# A nanobody against the N-terminal domain of a DjlA-like protein

The target is a co-chaperone DjlA N-terminal domain-containing protein from Betaproteobacteria, and the sequence used here may be just one domain of it.

Target sequence: MMRPYPPNSAEAIARLLAMFLVTDGEMDHHEIEALEELNAYEVLGLGRKQFMDVLISYCDDISDEADEQDGTIHLIDKQRIDNLLTDVTDRSRRILACALAIDVTKSDGQISDPEMALLRYMMDSWEITLEDIENEFVRQ

Starting nanobody: QVQLVESGGGLVRTGGSLRLSCAASGSDLVFYILKWYRQAPGLQREWIATIYPLGPAEYASSVEGRFTGSRENEETVYLYLNNLEPEDTAVYYCEVTHVFTKKTYWGQGTQVTVSS

Predicted structure:
Amino acid sequence: MMRPYPPNSAEAIARLLAMFLVTDGEMDHHEIEALEELNAYEVLGLGRKQFMDVLISYCDDISDEADEQDGTIHLIDKQRIDNLLTDVTDRSRRILACALAIDVTKSDGQISDPEMALLRYMMDSWEITLEDIENEFVRQ
Amino acid sequence: QVQLVESGGGLVRTGGSLRLSCAASGSDLVFYILKWYRQAPGLQREWIATIYPLGPAEYASSVEGRFTGSRENEETVYLYLNNLEPEDTAVYYCEVTHVFTKKTYWGQGTQVTVSS
């Protein structure tokens, strides 16, 4: 039920960030403001409205995946996460996405346990290490 | 360190087309915001396009609809120039800014000349 985005696109990566924003059940105003402070829109090349359209679309799509037995919306679902991770196949774009996700999740001073688990899962699935990310900060 | 080389300039008639490229060695351009500028003789350098890391682009009004930026591989970004006019005659430069370090690099420029 997830709408398709082009592989390796700005929208595909923006949707991964949206997944992090909703992981703990709330869209935190501080996390949304952090996107503006971290210049994430400039990296994505999307405006605030375009990003919010992606976020709203993500929320709608996961609502359509509500549990058939009790109507529960699962904010963390391994099959969904795996499907979304296939949208980004380029290694440099995977590193970029991980760096943005770290910045978004750290915006309020701490990473929640669900966000940390999601981040570790994403990095492990893509075989991206913290060293891979750090190397782009010290690239000569 | 990024070394940038623009290419693809040349002489073309009014209404013609060219493909400029900005090629990097030693780095993946996906980590860079890439901008195209041009400078006609006696004029100040003019911003004409920004091509964001993930592919979206914006254009100056003077070239919108005629110029298209494209990221087709890791090391090269293209600028397609269509429906060229004599007023497009300039040296075209690419500038890249790393999204994390904010370090900026420039190419040497490539000449575009549009004849009537």
């Amino acid at each position: 039920m997830m709408r398709p985005y082009p592989p390796n696109s700005a929208e595909a990566i923006a949707r991964l960030l949206a997944m992090f924003l909703v992981t703990d059940g709330e869209m935190d105003h501080h996390e949304i403001e952090a996107l503006e402070e971290l210049n994430a829109y400039e990296v994505l090349g999307l405006g605030r409205k375009q990003f919010m359209d992606v976020l709203i679309s993500y929320c709608d799509d996961i609502s359509d995946e509500a549990d058939e037995q009790d109507g529960t919306i699962h904010l963390i679902d391994k099959q969904r996460i795996d499907n979304l991770l296939t949208d980004v196949t380029d290694r440099s774009r995977r590193i970029l996405a991980c760096a943005l996700a770290i910045d978004v999740t750290k915006s309020d001073g701490q990473i929640s346990d669900p966000e940390m688990a999601l981040l570790r899962y994403m990095m492990d699935s893509w075989e991206i290490t913290l060293e891979d990310i750090e190397n782009e900060f010290v690239r000569q | 360190q990024v070394q940038l080389v623009e290419s693809g300039g040349g002489l073309v008639r009014t209404g013609g087309s060219l493909r400029l490229s900005c090629a990097a060695s030693g780095s993946d351009l996906v980590f860079y915001i890439l901008k195209w500028y041009r400078q006609a003789p006696g004029l100040q350098r003019e911003w004409i396009a920004t091509i964001y890391p993930l592919g979206p682009a914006e254009y100056a009004s003077s070239v919108e609809g005629r110029f298209t930026g494209s990221r087709e591989n890791e090391e090269t970004v293209y600028l397609y120039l269509n429906n060229l006019e004599p007023e497009d005659t300039a040296v075209y430069y690419c500038e890249v800014t790393h999204v994390f370090t904010k370090k900026t690099y420039w190419g040497q420029g490539t000449q575009v000349t549009v004849s009537s």

The site is mostly helical. Target residues A10, I13, V43, L44, I95, L96, A99 and F137 form a hydrophobic surface, bordered by the charges of E42, D90, R93, E136 and R139. The nanobody sets CDR1 against the helix carrying target S92, CDR2 around target L44, and CDR3 across target V43 and F137.

All the structures and binding effects described here are computed, and none is measured. Each variant is built on and compared with the parent sequence, meaning the best design up to that point.

## CDR1 and its neighbours

V30Y+F31M is predicted to impair binding severely. In the parent sequence, binder V30 rests against target S92 and R93, while binder F31 lies on target S92, I95 and E136. The variant cannot be placed reliably, so its contacts are unknown. Tyrosine may be too bulky, or methionine may be a poor replacement for a flat ring against the helix.

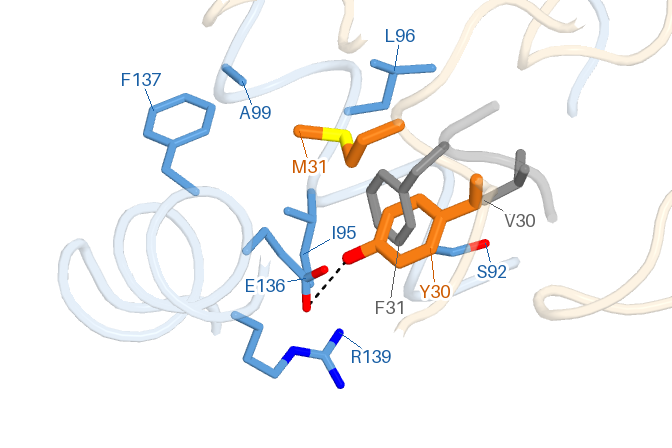
V30Y+F31M near target S92, I95 and E136, with old side chains in gray, new ones in orange and target residues in blue. Here and below, any dashes link polar atoms that lie close in one sampled model; only those that persist from model to model count as bonds in the text.

G26R+F100L ranks worse than the parent sequence. Binder position 26 has no stable contact as either residue. The ring of binder F100 spans target L96, A99, E136 and F137, whereas leucine reaches only A99 and F137. Binder P56 also leaves target A10. Reduced hydrophobic coverage is the likely cost, though replacing a flexible glycine could contribute.

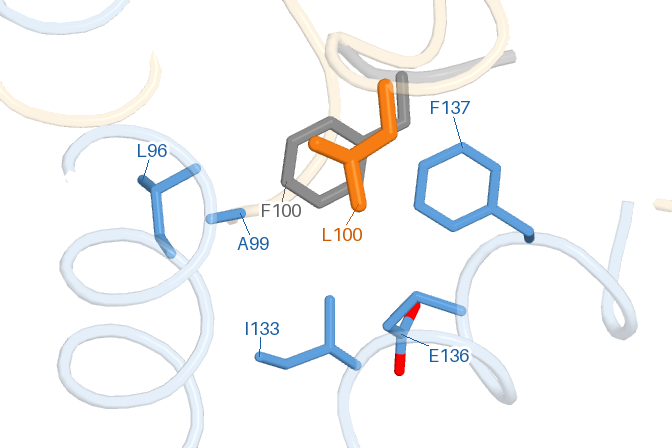
F100L beside target L96, A99, E136 and F137.

G26S+S27D is expected to reduce affinity. Binder G26 has no regular partner and S27 only grazes target R139, so the old contacts do not explain the result, and the variant gives no trustworthy pose. An effect on the shape of CDR1 is possible.

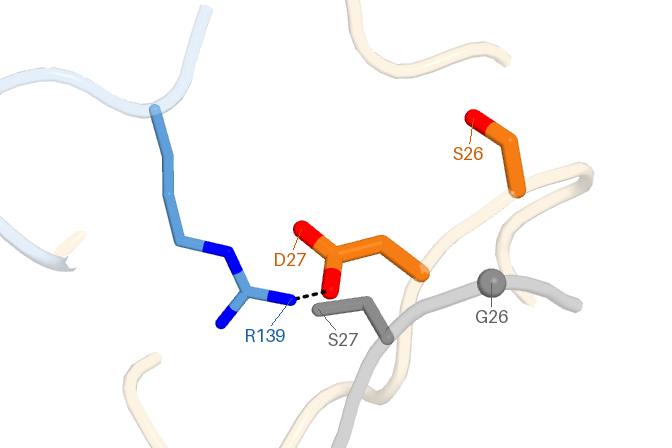
G26S+S27D near target R139.

F31N+P53Y scores far below the parent sequence. Binder F31 normally covers target I95 and its neighbours, and binder P53 sits on target V43. The new arrangement is uncertain, but asparagine offers little hydrophobic surface, and tyrosine puts a large ring where proline constrains the CDR2 backbone. Either could be responsible.

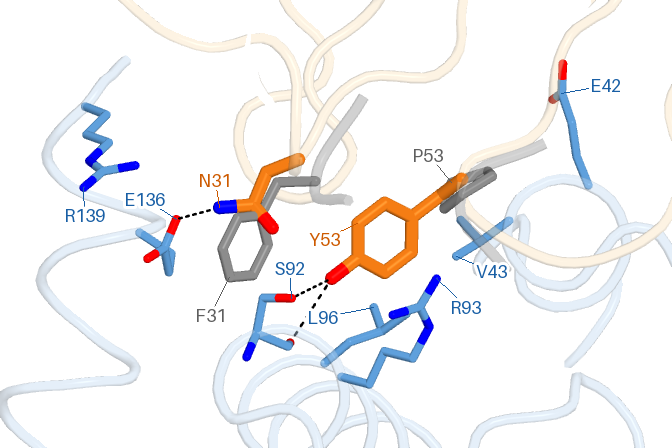
F31N+P53Y with target V43, S92, R93 and L96.

With F31M+F100L, binding is predicted to diminish sharply. Both rings that pack around target E136 are gone, and no dependable pose remains. F100L still permits a pose when paired with G26R, which suggests that losing binder F31 adds to the damage.

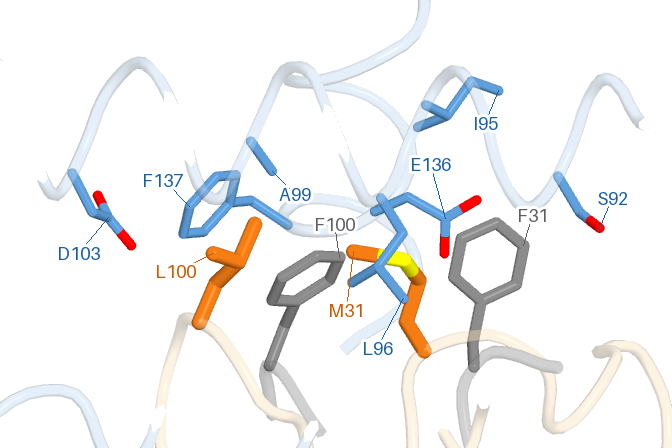
F31M+F100L with target I95, L96, E136 and F137.

## The hydrophobic centre

L54F+K103N is predicted to improve binding and becomes the parent sequence. Binder L54 sits among target A10, I13, L44, R93 and L96. Phenylalanine keeps these partners and adds target N8 and V43. Next door, binder P53 gains packing on target L96 and a backbone hydrogen bond to target R93.

Elsewhere, binder P56 loses its contacts, binder D28 moves away from the like charge of target D90, and binder R71 approaches that of target R93. Position 103 goes from no stable contact to brushing target Q140, so better filling of the pocket is the likelier explanation, although the two substitutions are not separated.

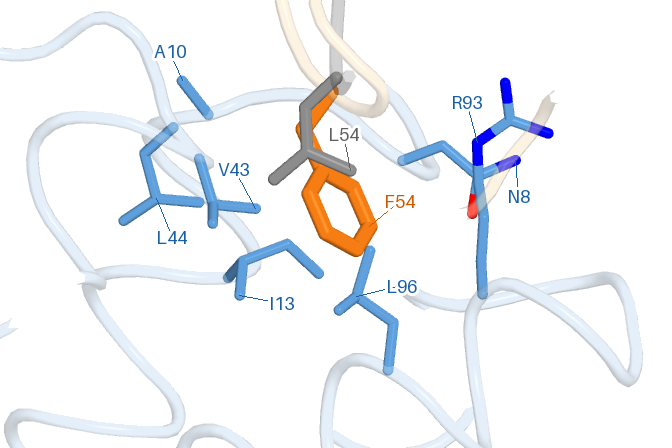
L54F among target N8, A10, I13, V43, L44, R93 and L96.

Y32F+F100P ranks far worse. Binder Y32 hydrogen-bonds to target Q140 in the parent sequence, and binder F100 covers target L96, A99 and F137. The variant has no reliable placement. It lacks both the hydroxyl and the CDR3 ring, and proline may also distort that loop.

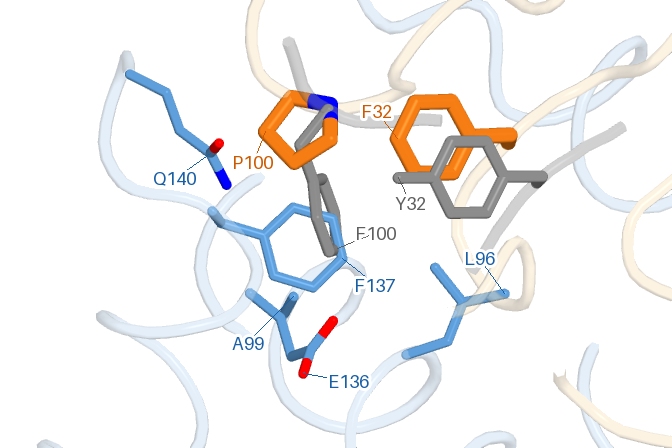
Y32F+F100P with target L96, A99, F137 and Q140.

F31K+V99L is expected to reduce affinity greatly. Binder F31 contacts target S92, I95, L96 and E136, while binder V99 touches target V43 and makes a backbone hydrogen bond to target N39. The new contacts cannot be assigned. Burying a lysine against I95 and L96 would plausibly be costly even with E136 nearby, and leucine may fit the valine's space poorly.

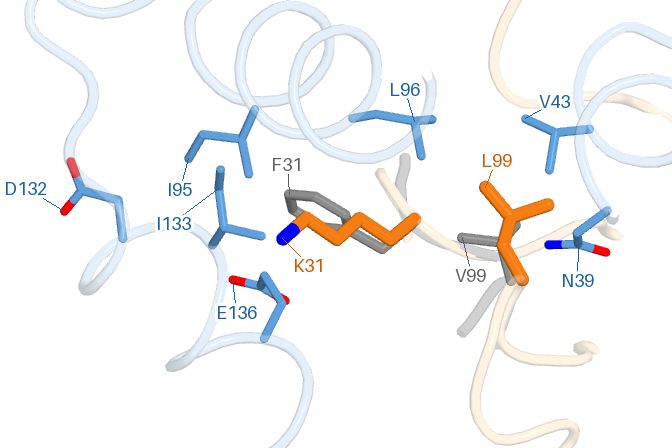
F31K+V99L laid onto the earlier design's pose, near target N39, V43, I95, L96 and E136.

## CDR2 and CDR3 around target V43

Y52T+T101F scores below the parent sequence. Binder Y52 lies across target E42 and G45, and threonine exchanges that packing for a hydrogen bond to the backbone of target V43. At binder position 101, phenylalanine trades contact with target Q140 for E136, F137 and V138. Binder Y32 and H98 also let go of Q140, and binder F54 loses target N8. The new contacts apparently do not repay these losses.

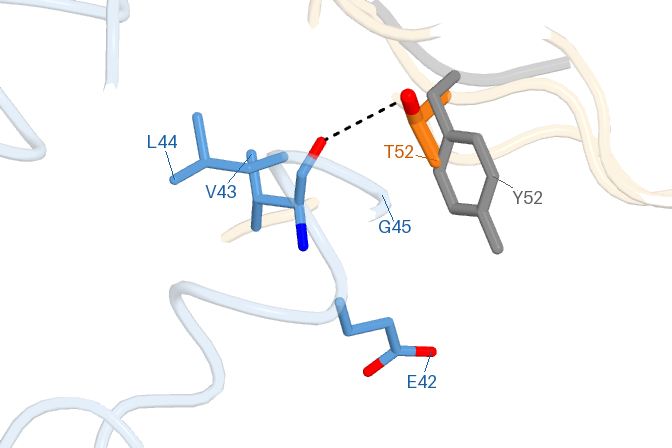
Y52T beside target E42, V43, L44 and G45.

D28P+Y52A is predicted to impair binding greatly. Proline removes the hydrogen bond from binder D28 to target S92, and alanine only skims target E42, V43 and G45. Binder F54 gains a backbone hydrogen bond with target V43 but loses target N8. Loosening two CDRs at once probably explains the size of the drop.

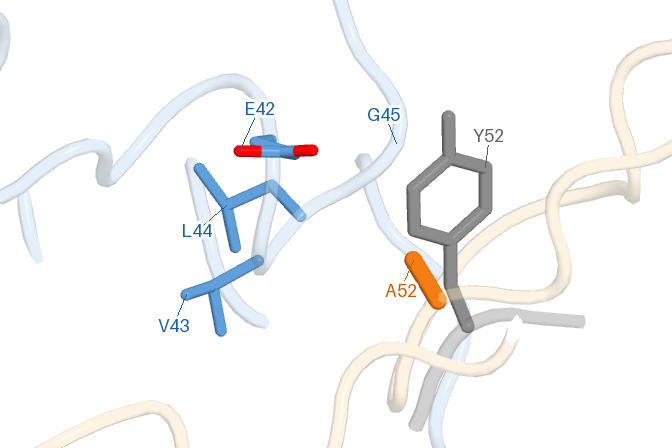
Y52A beside target E42, V43 and G45.

F54L+V99L ranks far worse than the parent sequence. It removes the ring from the pocket around target I13 and enlarges the residue on target V43, leaving no credible pose. Because the starting nanobody docks with L54, suspicion falls partly on V99L, though that substitution is never tested alone.

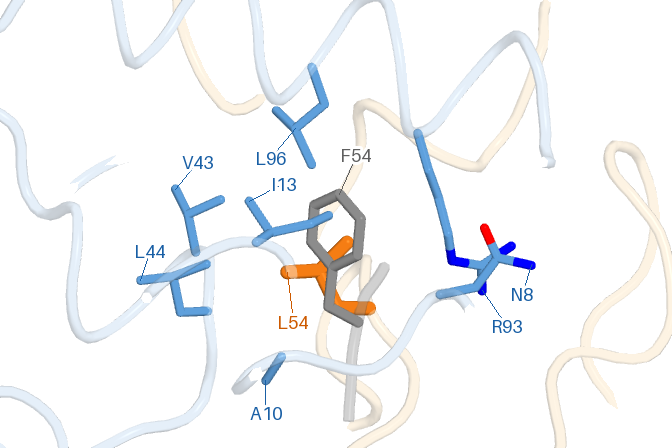
F54L among target A10, I13, V43, L44 and L96.

## The polar rim and the loop at target G45

V30D+N103D is predicted to diminish binding. Binder D30 keeps valine's contact with target S92, adds a hydrogen bond to it and forms a salt bridge with target R93, but also comes close to the negative target D90. Binder D103 pairs with target R139, where asparagine only brushes Q140.

Binder P56 and H98 gain packing, while Y32, P53 and F54 lose their contacts with target Q140, L96 and N8, respectively. Repulsion, the cost of stripping water from a carboxylate and these lost contacts may together outweigh the salt bridges.

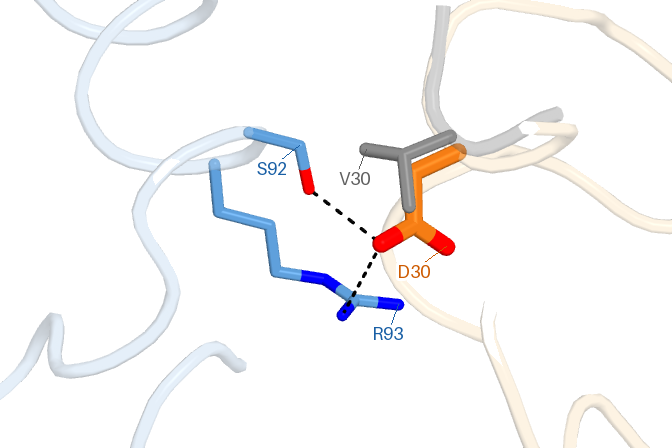
V30D beside target S92 and R93.

E58K+T97R is expected to enhance affinity, and both substitutions are carried forward. Neither original residue makes a lasting contact. Now binder K58 hydrogen-bonds to the backbone of target G45, and binder R97 forms a salt bridge with target E42. Binder E74 also no longer sits close to target D90. Long, positive side chains seem to suit this edge, reaching new partners without giving up existing packing.

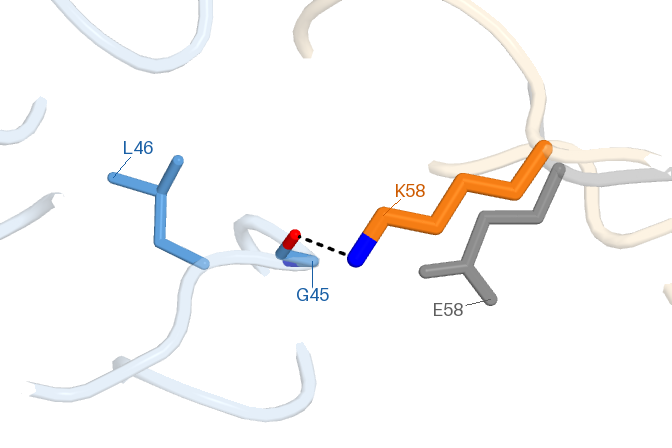
E58K beside target G45 and L46.

P56V+N103S scores above the parent sequence and replaces it. Binder P56 has no stable contact at this stage, whereas valine packs against target G45. Binder F54 gains packing and a backbone hydrogen bond with target A10, as binder G55 gives up its backbone bond to target N8. Serine at 103 drops the faint contact with target Q140. Removing proline may let CDR2 settle more closely, though a contribution from N103S cannot be excluded.

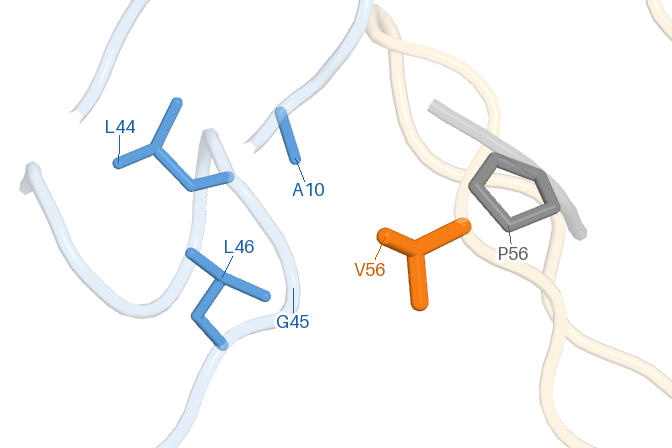
P56V near target A10, L44, G45 and L46.

D28E+Y52S is predicted to diminish binding sharply. Glutamate retains the charge of binder D28 but loses its hydrogen bond to target S92. Serine bonds to the backbone of target L44, in place of tyrosine's packing on target E42, L44 and G45. Binder V30 and P53 lose packing on target R93 and L96, respectively, and the backbone bond from binder F54 to target A10 disappears. As with threonine, a hydrogen bond seems a poor exchange for the ring, though D28E may share the blame.

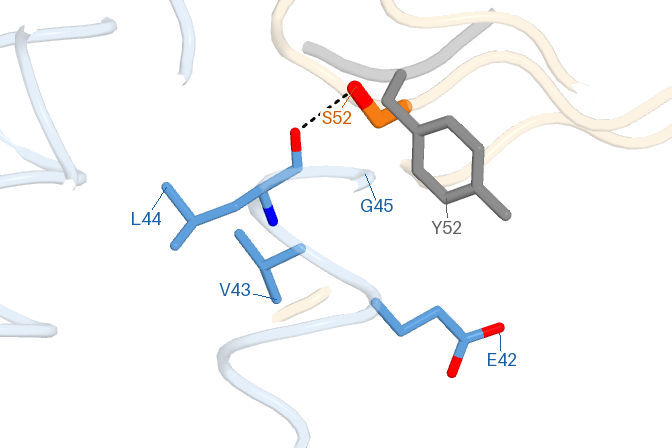
Y52S beside target E42, V43, L44 and G45.

## The whole interface

The best design carries L54F+P56V+E58K+T97R+K103S. It ranks far better than the start, and its interface is predicted with confidence.

Final nanobody: QVQLVESGGGLVRTGGSLRLSCAASGSDLVFYILKWYRQAPGLQREWIATIYPFGVAKYASSVEGRFTGSRENEETVYLYLNNLEPEDTAVYYCEVRHVFTKSTYWGQGTQVTVSS

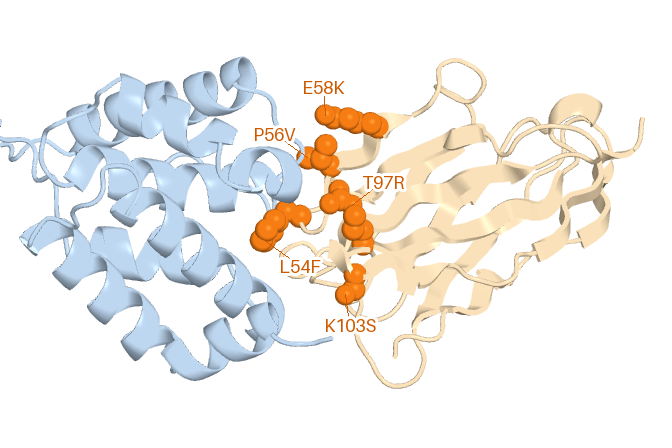
The final complex, with the target in pale blue, the binder in pale orange and side chains that differ from the start as orange spheres.

The predictions favor an aromatic core. Binder F54 fills the pocket lined by target A10, I13, V43, L44 and L96. Binder F31 covers target I95 and L96, binder F100 spans target A99 and F137, and binder Y52 lies along target E42 to G45. The binder's compact V30, P53, V56 and V99 pack around these rings.

At the rim, they favor an aspartate at binder position 28 to hydrogen-bond with target S92, and positive charge facing target E42, supplied by binder R97 and K102. Binder K58 is retained, although its hydrogen bond is not among the final contacts.

Because the substitutions come in pairs, these preferences by position are inferences. With that caution, the predictions argue against replacing the rings with smaller or charged residues, enlarging binder V30, P53 or V99, introducing proline at binder position 28 or 100, and adding an acid near target D90.